# Substitutions in an antibody against a FimD/PapC C-terminal domain

The surface that this antibody Fv covered on an Enterobacter asburiae FimD/PapC C-terminal domain-containing protein was mostly loop. It offered a lysine and an arginine side by side, a largely nonpolar stretch rich in proline, and a glutamate on a neighbouring loop.

Target sequence: MLVTLKRPNCLPVPFGAIATSSDPVMSGIVDETGTVYLAGIGETAQISVKWGNGTGQQCRASITQQSANQTESPNGIRSVSELCQQD

Starting heavy and light variable domains: VH: QVQLQQSGPELVRPGVSVKISCKGSGYTFTDNDMHWVKQSHAESLEWIGVIDPEMGLINYNQKFKDKATMTVDISSSTAYLELARLTSEDSAIYYCARDARGRQYIEYWGQGTLVTVSS VL: DIVMTQTPKFLLVSAGDKVTITCKASQSIYSIVTWYQQKPGQSPKLLIYYASNRAAGVPDRFTGSGYGTDFTFTISTVQAEDLAVYFCQQLYDAPATFGGGTKVEIK

Folding the sequences together gives this model.
Amino acid sequence: MLVTLKRPNCLPVPFGAIATSSDPVMSGIVDETGTVYLAGIGETAQISVKWGNGTGQQCRASITQQSANQTESPNGIRSVSELCQQD
Amino acid sequence: QVQLQQSGPELVRPGVSVKISCKGSGYTFTDNDMHWVKQSHAESLEWIGVIDPEMGLINYNQKFKDKATMTVDISSSTAYLELARLTSEDSAIYYCARDARGRQYIEYWGQGTLVTVSS
Amino acid sequence: DIVMTQTPKFLLVSAGDKVTITCKASQSIYSIVTWYQQKPGQSPKLLIYYASNRAAGVPDRFTGSGYGTDFTFTISTVQAEDLAVYFCQQLYDAPATFGGGTKVEIK
């Protein structure tokens, strides 16, 4: 699944951020478009994103069954845009 | 063809407000975010903020937080910038500018709207 | 805020000269820097994104490079139509910020 991550400040998650899922445990690096590929994640998943050790340098996103946020490309790869909440 | 068409020039007195429009065409309006930029002279560009018409997210540059209000009307594919309590320091060209989908750069610019605040 | 320090402020050159403009970011922005051209009386135009990628239709004489904090924009053989103000911009983090601009004039 391709996941495009946007922060509450309307900017994408920074290039080079590390995204990790918990079930299954997968990780990936956010590219320069704010997008990360996470193989094998299902219709629902929790994603933790970190680009530093400060409180403003991490966020969490939830993938849900909301169809408005999910699309499937012609080659069968699912894409989703999610809000990555900062604490 | 992607086009951003802005409203015409404004000549106003100090203390009033002005509302600038930016109509997007040639793309799905909710697919991209809209930025606003102030150019007070040839070598001075300042970012006012960004609005996401899909998610409703807004980020203002703190410098403009009490000056500028950004809104969108999805049904007309139009973004708006309202500038409050104008002074001579607000005299500038104001641009709407669309980013590239999911990317961290601005791809298309409107033609600009000249705002002149006369004393 | 991330400060973009752009130099030089002004260049007077001859056609065929090489133009070099630099931007220094106050912190690492990786490759998230954009270069714009603004000709007299026109809106800014995208030339280079992500430090080194030319936008569609941009001639080969325009190049960009850099990573981290130090970025360079080059016109290999400047032409009369390249008379403009050039800006760098970061959009790595809010607020987005611009360099102070470089006015390029052709003698």

All structures and changes in binding came from computational prediction, and none was measured. Numbering runs sequentially along each chain, and antibody residues are marked heavy or light.

In the starting model, heavy Asp33 and Asp52 formed salt bridges with target Lys6, and light Asp93 paired with target Arg7. Heavy Val50 and Leu57 lay against target Cys10, while the light chain reached target Pro14, Phe15 and Glu32.

## Design 1: heavy p.Leu57Gly + light p.Tyr50Asp

Predicted affinity fell sharply with this pair. Heavy Leu57 in CDR-H2 had rested on target Lys6, Pro8 and Cys10, and light Tyr50 in CDR-L2 had lain against target Glu32, hydrogen-bonding to its backbone. Glycine removed a packing side chain and aspartate brought negative charge, but the variant could not be placed reliably, so its contacts were unknown.

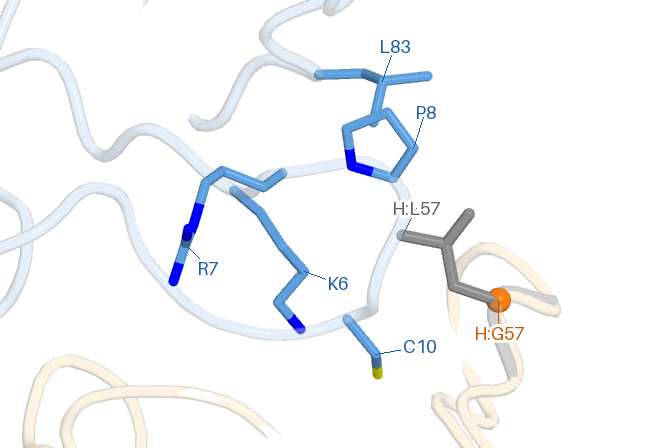
Heavy p.Leu57Gly overlaid on the earlier pose near target Lys6, Pro8 and Cys10, with the old side chain gray, the new orange and target residues blue. Throughout, dashed lines are the polar contacts of just the one model drawn; the text goes by what most predictions agree on, which may be fewer bonds.

## Design 2: light p.Tyr50Asp

Alone, this substitution left predicted binding essentially unchanged, and it was not kept. The tyrosine's packing and hydrogen bond gave way to a like charge near target Glu32, so the contacts did not explain the tolerance. The result suggested that the loss in design 1 arose from the glycine, alone or in combination.

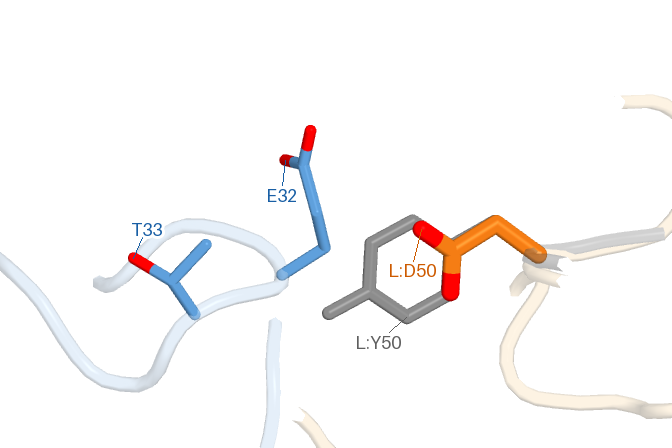
Light p.Tyr50Asp beside target Glu32 and Thr33.

## Design 3: heavy p.Asp33Asn + heavy p.Asn59Ile

These substitutions made a poorer predicted binder than the start. Heavy Asp33 in CDR-H1 had paired with target Lys6, and heavy Asn59 in CDR-H2 had hydrogen-bonded to the backbone of target Asn9. Asparagine lacks the charge for the first interaction, and isoleucine the polar group for the second. No dependable pose emerged, and either change could have contributed.

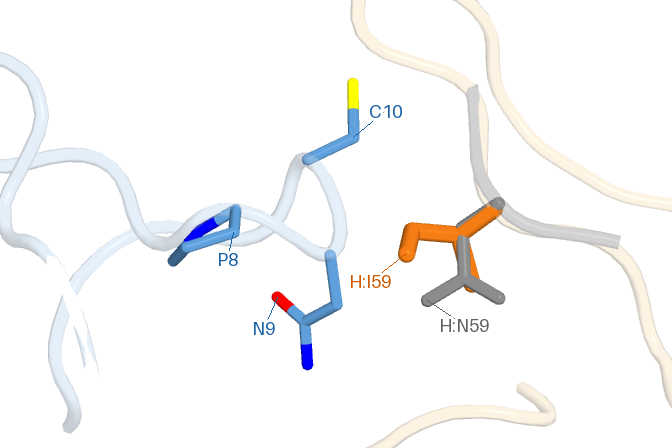
Heavy p.Asn59Ile overlaid on the earlier pose near target Pro8, Asn9 and Cys10.

## Design 4: heavy p.Leu57Met

Predicted affinity held about level with methionine, so the starting design stayed. The new side chain preserved leucine's contacts with target Lys6, Pro8 and Cys10 and also reached target Leu83. A flexible hydrophobic residue of similar size apparently served equally well, although hydrogen bonds gained elsewhere brought no net advantage.

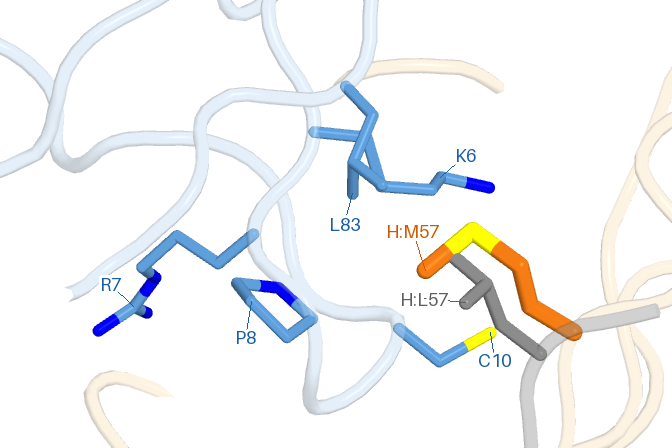
Heavy p.Leu57Met among target Lys6, Pro8, Cys10 and Leu83.

## Design 5: heavy p.Leu57Ser + light p.Tyr50Phe

This combination was inferior to the start by the score. Serine offered little nonpolar surface for the patch around target Cys10, and phenylalanine lacked tyrosine's hydroxyl for bonding to target Glu32. The pose was too uncertain to read. Since light position 50 had tolerated aspartate, serine seemed the likelier cause, though it was not tested alone.

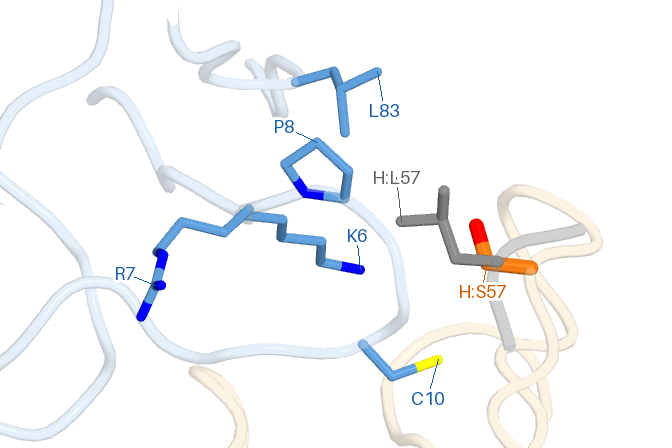
Heavy p.Leu57Ser with target Lys6, Pro8 and Cys10.

## Design 6: light p.Tyr30Met

Predicted binding improved with this CDR-L1 substitution, giving a new best design so far. Tyrosine had leaned on target Phe15, whereas methionine met target Trp51, and light Tyr50 took up contact with target Phe15. Methionine's pliable, sulfur-containing chain suits aromatic faces, and it may have let the antibody settle more favorably.

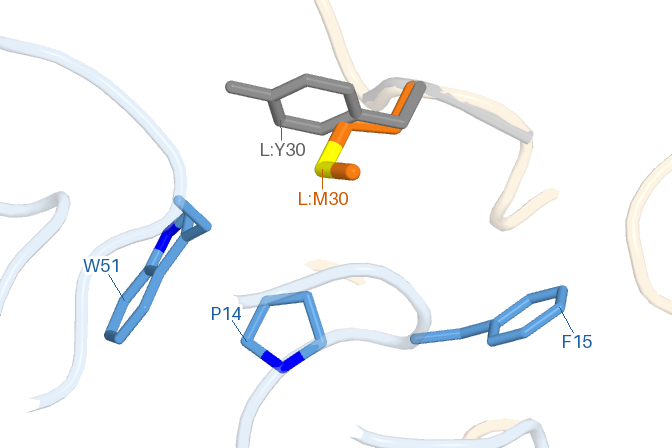
Light p.Tyr30Met near target Pro14, Phe15 and Trp51, with the old binder overlaid on the new pose.

## Design 7: light p.Asn53Lys + light p.Ala96Gly

Added to design 6, this pair raised predicted affinity, and both substitutions were carried forward. Light Asn53 in CDR-L2 had made no lasting contact, but the longer, positive lysine lay along target Glu32 and formed a salt bridge with it. Light position 96 in CDR-L3 had no consistent target contact with either residue. Elsewhere, heavy Gln104 gained a hydrogen bond to the backbone of target Phe15, while heavy Asn59 lost its bond to target Asn9. The charge pair was a plausible explanation, but an indirect effect of the glycine could not be excluded.

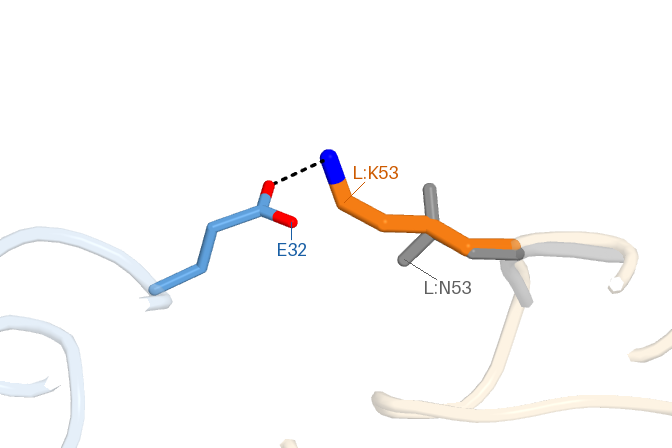
Light p.Asn53Lys beside target Glu32.

## Design 8: heavy p.Leu57Tyr

Tyrosine here reduced predicted binding relative to design 7. Leucine had touched target Lys6 and Cys10; the ring kept target Cys10 but exchanged Lys6 for Leu83. Together with the earlier variants, this suggested that the site preferred a medium-sized, nonaromatic hydrophobic side chain.

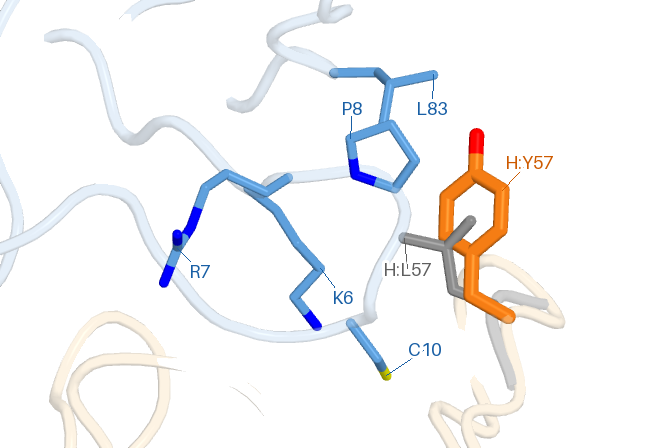
Heavy p.Leu57Tyr among target Lys6, Cys10 and Leu83.

## Design 9: heavy p.Asp33Asn

On its own, this substitution lowered predicted affinity. The salt bridge to target Lys6 was replaced by a hydrogen bond to the backbone of target Cys10. Because asparagine is nearly the same shape as aspartate, charge probably mattered here, even though heavy Glu54 picked up a salt bridge to that lysine.

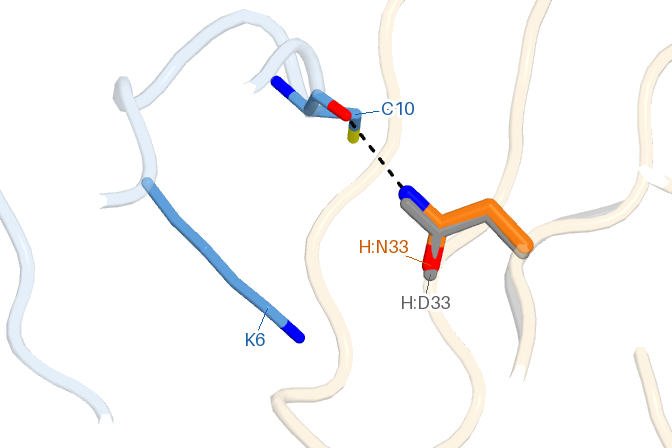
Heavy p.Asp33Asn near target Lys6 and Cys10.

## Design 10: light p.Ala94Val

Valine in this CDR-L3 position made no appreciable difference to predicted binding, and design 7 remained the best design so far. Alanine had only grazed target Asn9 and Leu11, while the larger valine pressed against both. Losses elsewhere, including the salt bridge from light Asp93 to target Arg7, may have offset the added packing.

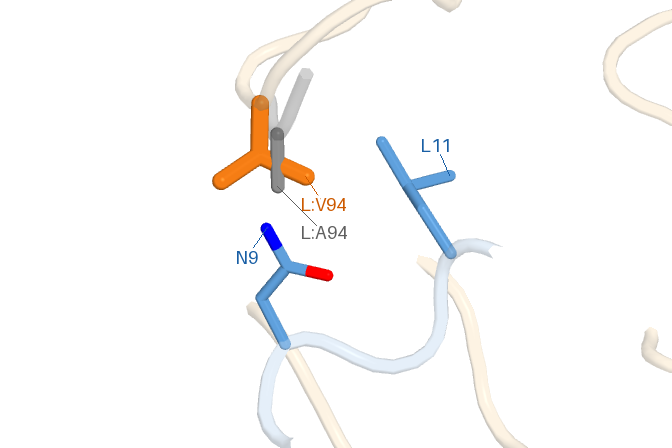
Light p.Ala94Val beside target Asn9 and Leu11.

## Design 11: light p.Leu91Phe

A poorer predicted binder resulted from this CDR-L3 substitution. Leucine had brushed target Arg7 and Leu11, and phenylalanine made fuller contact with the latter. However, light Met30 lost target Trp51, and heavy Gln104 lost a hydrogen bond to the backbone of target Pro12. The bulkier ring may have disturbed the surrounding fit.

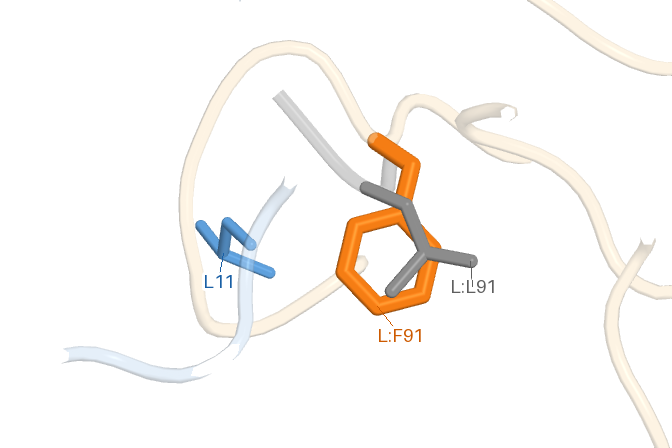
Light p.Leu91Phe beside target Leu11.

## Design 12: heavy p.Asp52Glu

Lengthening this CDR-H2 acid reduced predicted binding. Aspartate had formed a salt bridge with target Lys6, whereas glutamate lay against target Cys10 instead. With the charge conserved, the extra methylene probably put the carboxylate out of position.

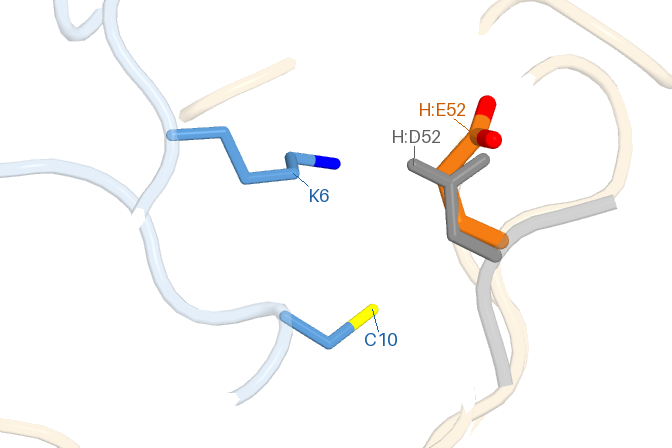
Heavy p.Asp52Glu near target Lys6 and Cys10.

## Design 13: heavy p.Gly102Asn

This CDR-H3 variant was superior to design 7 by the score and became the best design so far. Glycine had made a backbone-to-backbone hydrogen bond with target Gly34. Asparagine gave that up and nestled against target Thr4 and Thr33. A small polar side chain suits threonines, and the extra surface covered may have outweighed the lost bond.

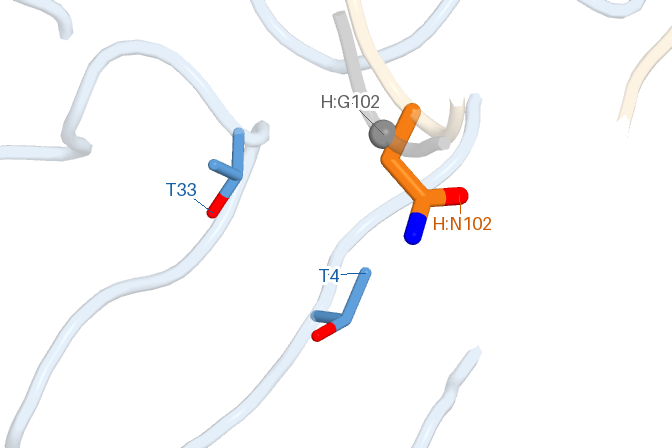
Heavy p.Gly102Asn with target Thr4 and Thr33.

## Design 14: heavy p.Gln104Tyr

Predicted affinity fell from that of design 13 with this CDR-H3 substitution. Glutamine had contacted target Pro12 and hydrogen-bonded to the backbone of target Phe15. Tyrosine bonded instead to the backbone of target Pro12 and Val13 and lay on target Pro12 and Pro14. Accommodating it may have cost more than it gained, since heavy Met55, heavy Leu57 and light Met30 all lost packing.

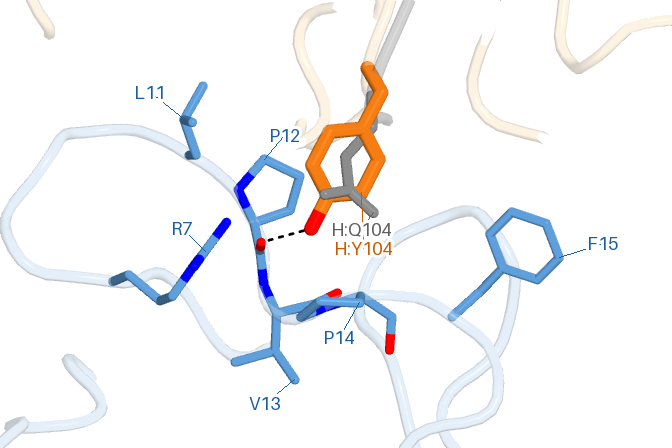
Heavy p.Gln104Tyr along target Pro12, Val13, Pro14 and Phe15.

## Design 15: light p.Tyr50Gly

Removing this side chain reduced predicted binding. Tyrosine had covered target Phe15 and Glu32 and bonded to the latter's backbone; glycine held no stable contact. Light Lys53 also lost its packing against target Glu32, and a new salt bridge from heavy Arg103 evidently did not compensate. Aspartate had been tolerated here in the starting design, so either the ring had since gained importance or glycine left the loop too bare or flexible.

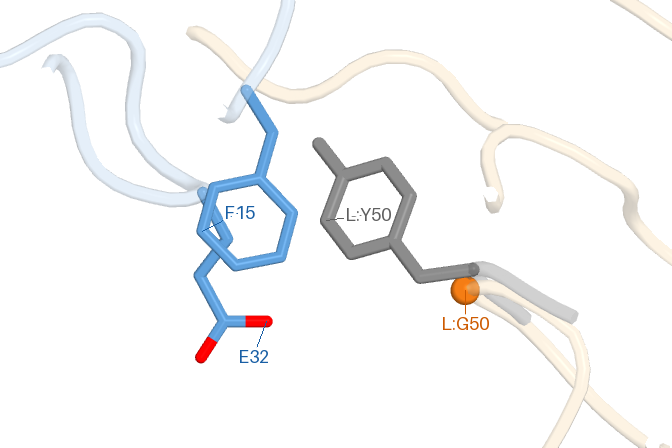
Light p.Tyr50Gly near target Phe15 and Glu32.

## Design 16: light p.Ser31Phe

This CDR-L1 variant was a poorer predicted binder than design 13. Serine had scarcely reached target Phe15, and phenylalanine packed against it. Meanwhile, light Met30 lost target Gly16, and at target Glu32 both the hydrogen bond from light Tyr50 and the packing from light Lys53 disappeared. The new ring may have crowded its neighbours.

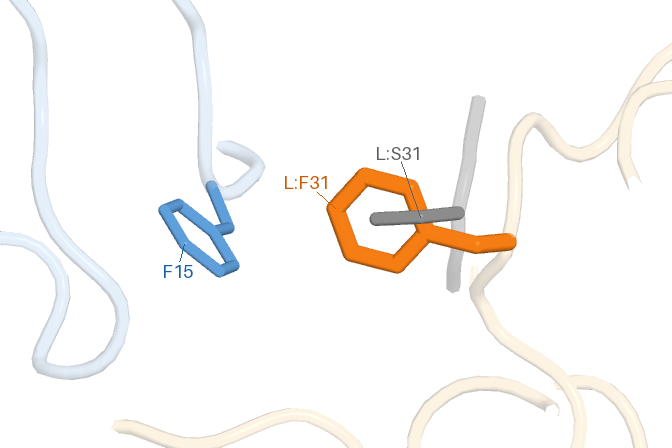
Light p.Ser31Phe beside target Phe15.

## What the target wanted from a binder

Design 13 was the best overall, carrying heavy p.Gly102Asn + light p.Tyr30Met + light p.Asn53Lys + light p.Ala96Gly. Its predicted binding was greatly improved over the start, with moderate confidence in the modelled interface.

Final sequences: VH: QVQLQQSGPELVRPGVSVKISCKGSGYTFTDNDMHWVKQSHAESLEWIGVIDPEMGLINYNQKFKDKATMTVDISSSTAYLELARLTSEDSAIYYCARDARNRQYIEYWGQGTLVTVSS VL: DIVMTQTPKFLLVSAGDKVTITCKASQSIMSIVTWYQQKPGQSPKLLIYYASKRAAGVPDRFTGSGYGTDFTFTISTVQAEDLAVYFCQQLYDAPGTFGGGTKVEIK

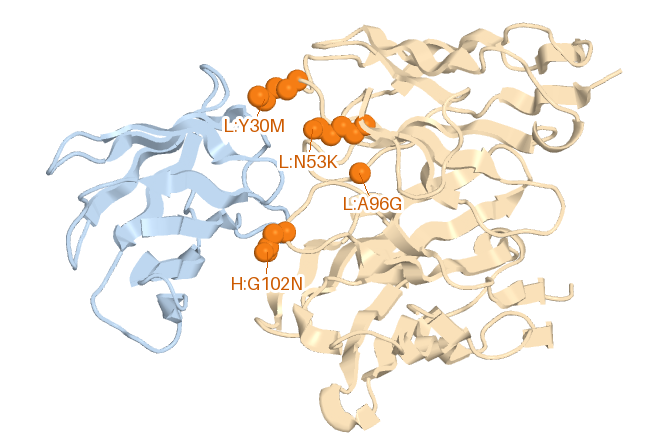
The final complex, with the target pale blue, the binder pale orange and side chains that differ from the start as orange spheres.

Around target Lys6 and Cys10, the predictions favored aspartates at heavy positions 33 and 52, with leucine or methionine at heavy 57. In CDR-H3 they favored amides: heavy Asn102 against target Thr4 and Thr33, and heavy Gln104 at the backbone of target Phe15. They also favored light Met30 on target Trp51, and light Tyr50 with Lys53 around target Glu32, although the lysine was only tested alongside light Gly96. Light Tyr92 and Asp93 engaged target Arg7 but were never varied.

The predictions argued against neutralizing heavy Asp33, lengthening heavy Asp52 or stripping light Tyr50 to glycine, and probably against shrinking heavy Leu57. They also disfavored the aromatic rings tried at heavy 57 and 104 and light 31 and 91, each of which gained a local contact while sacrificing established ones.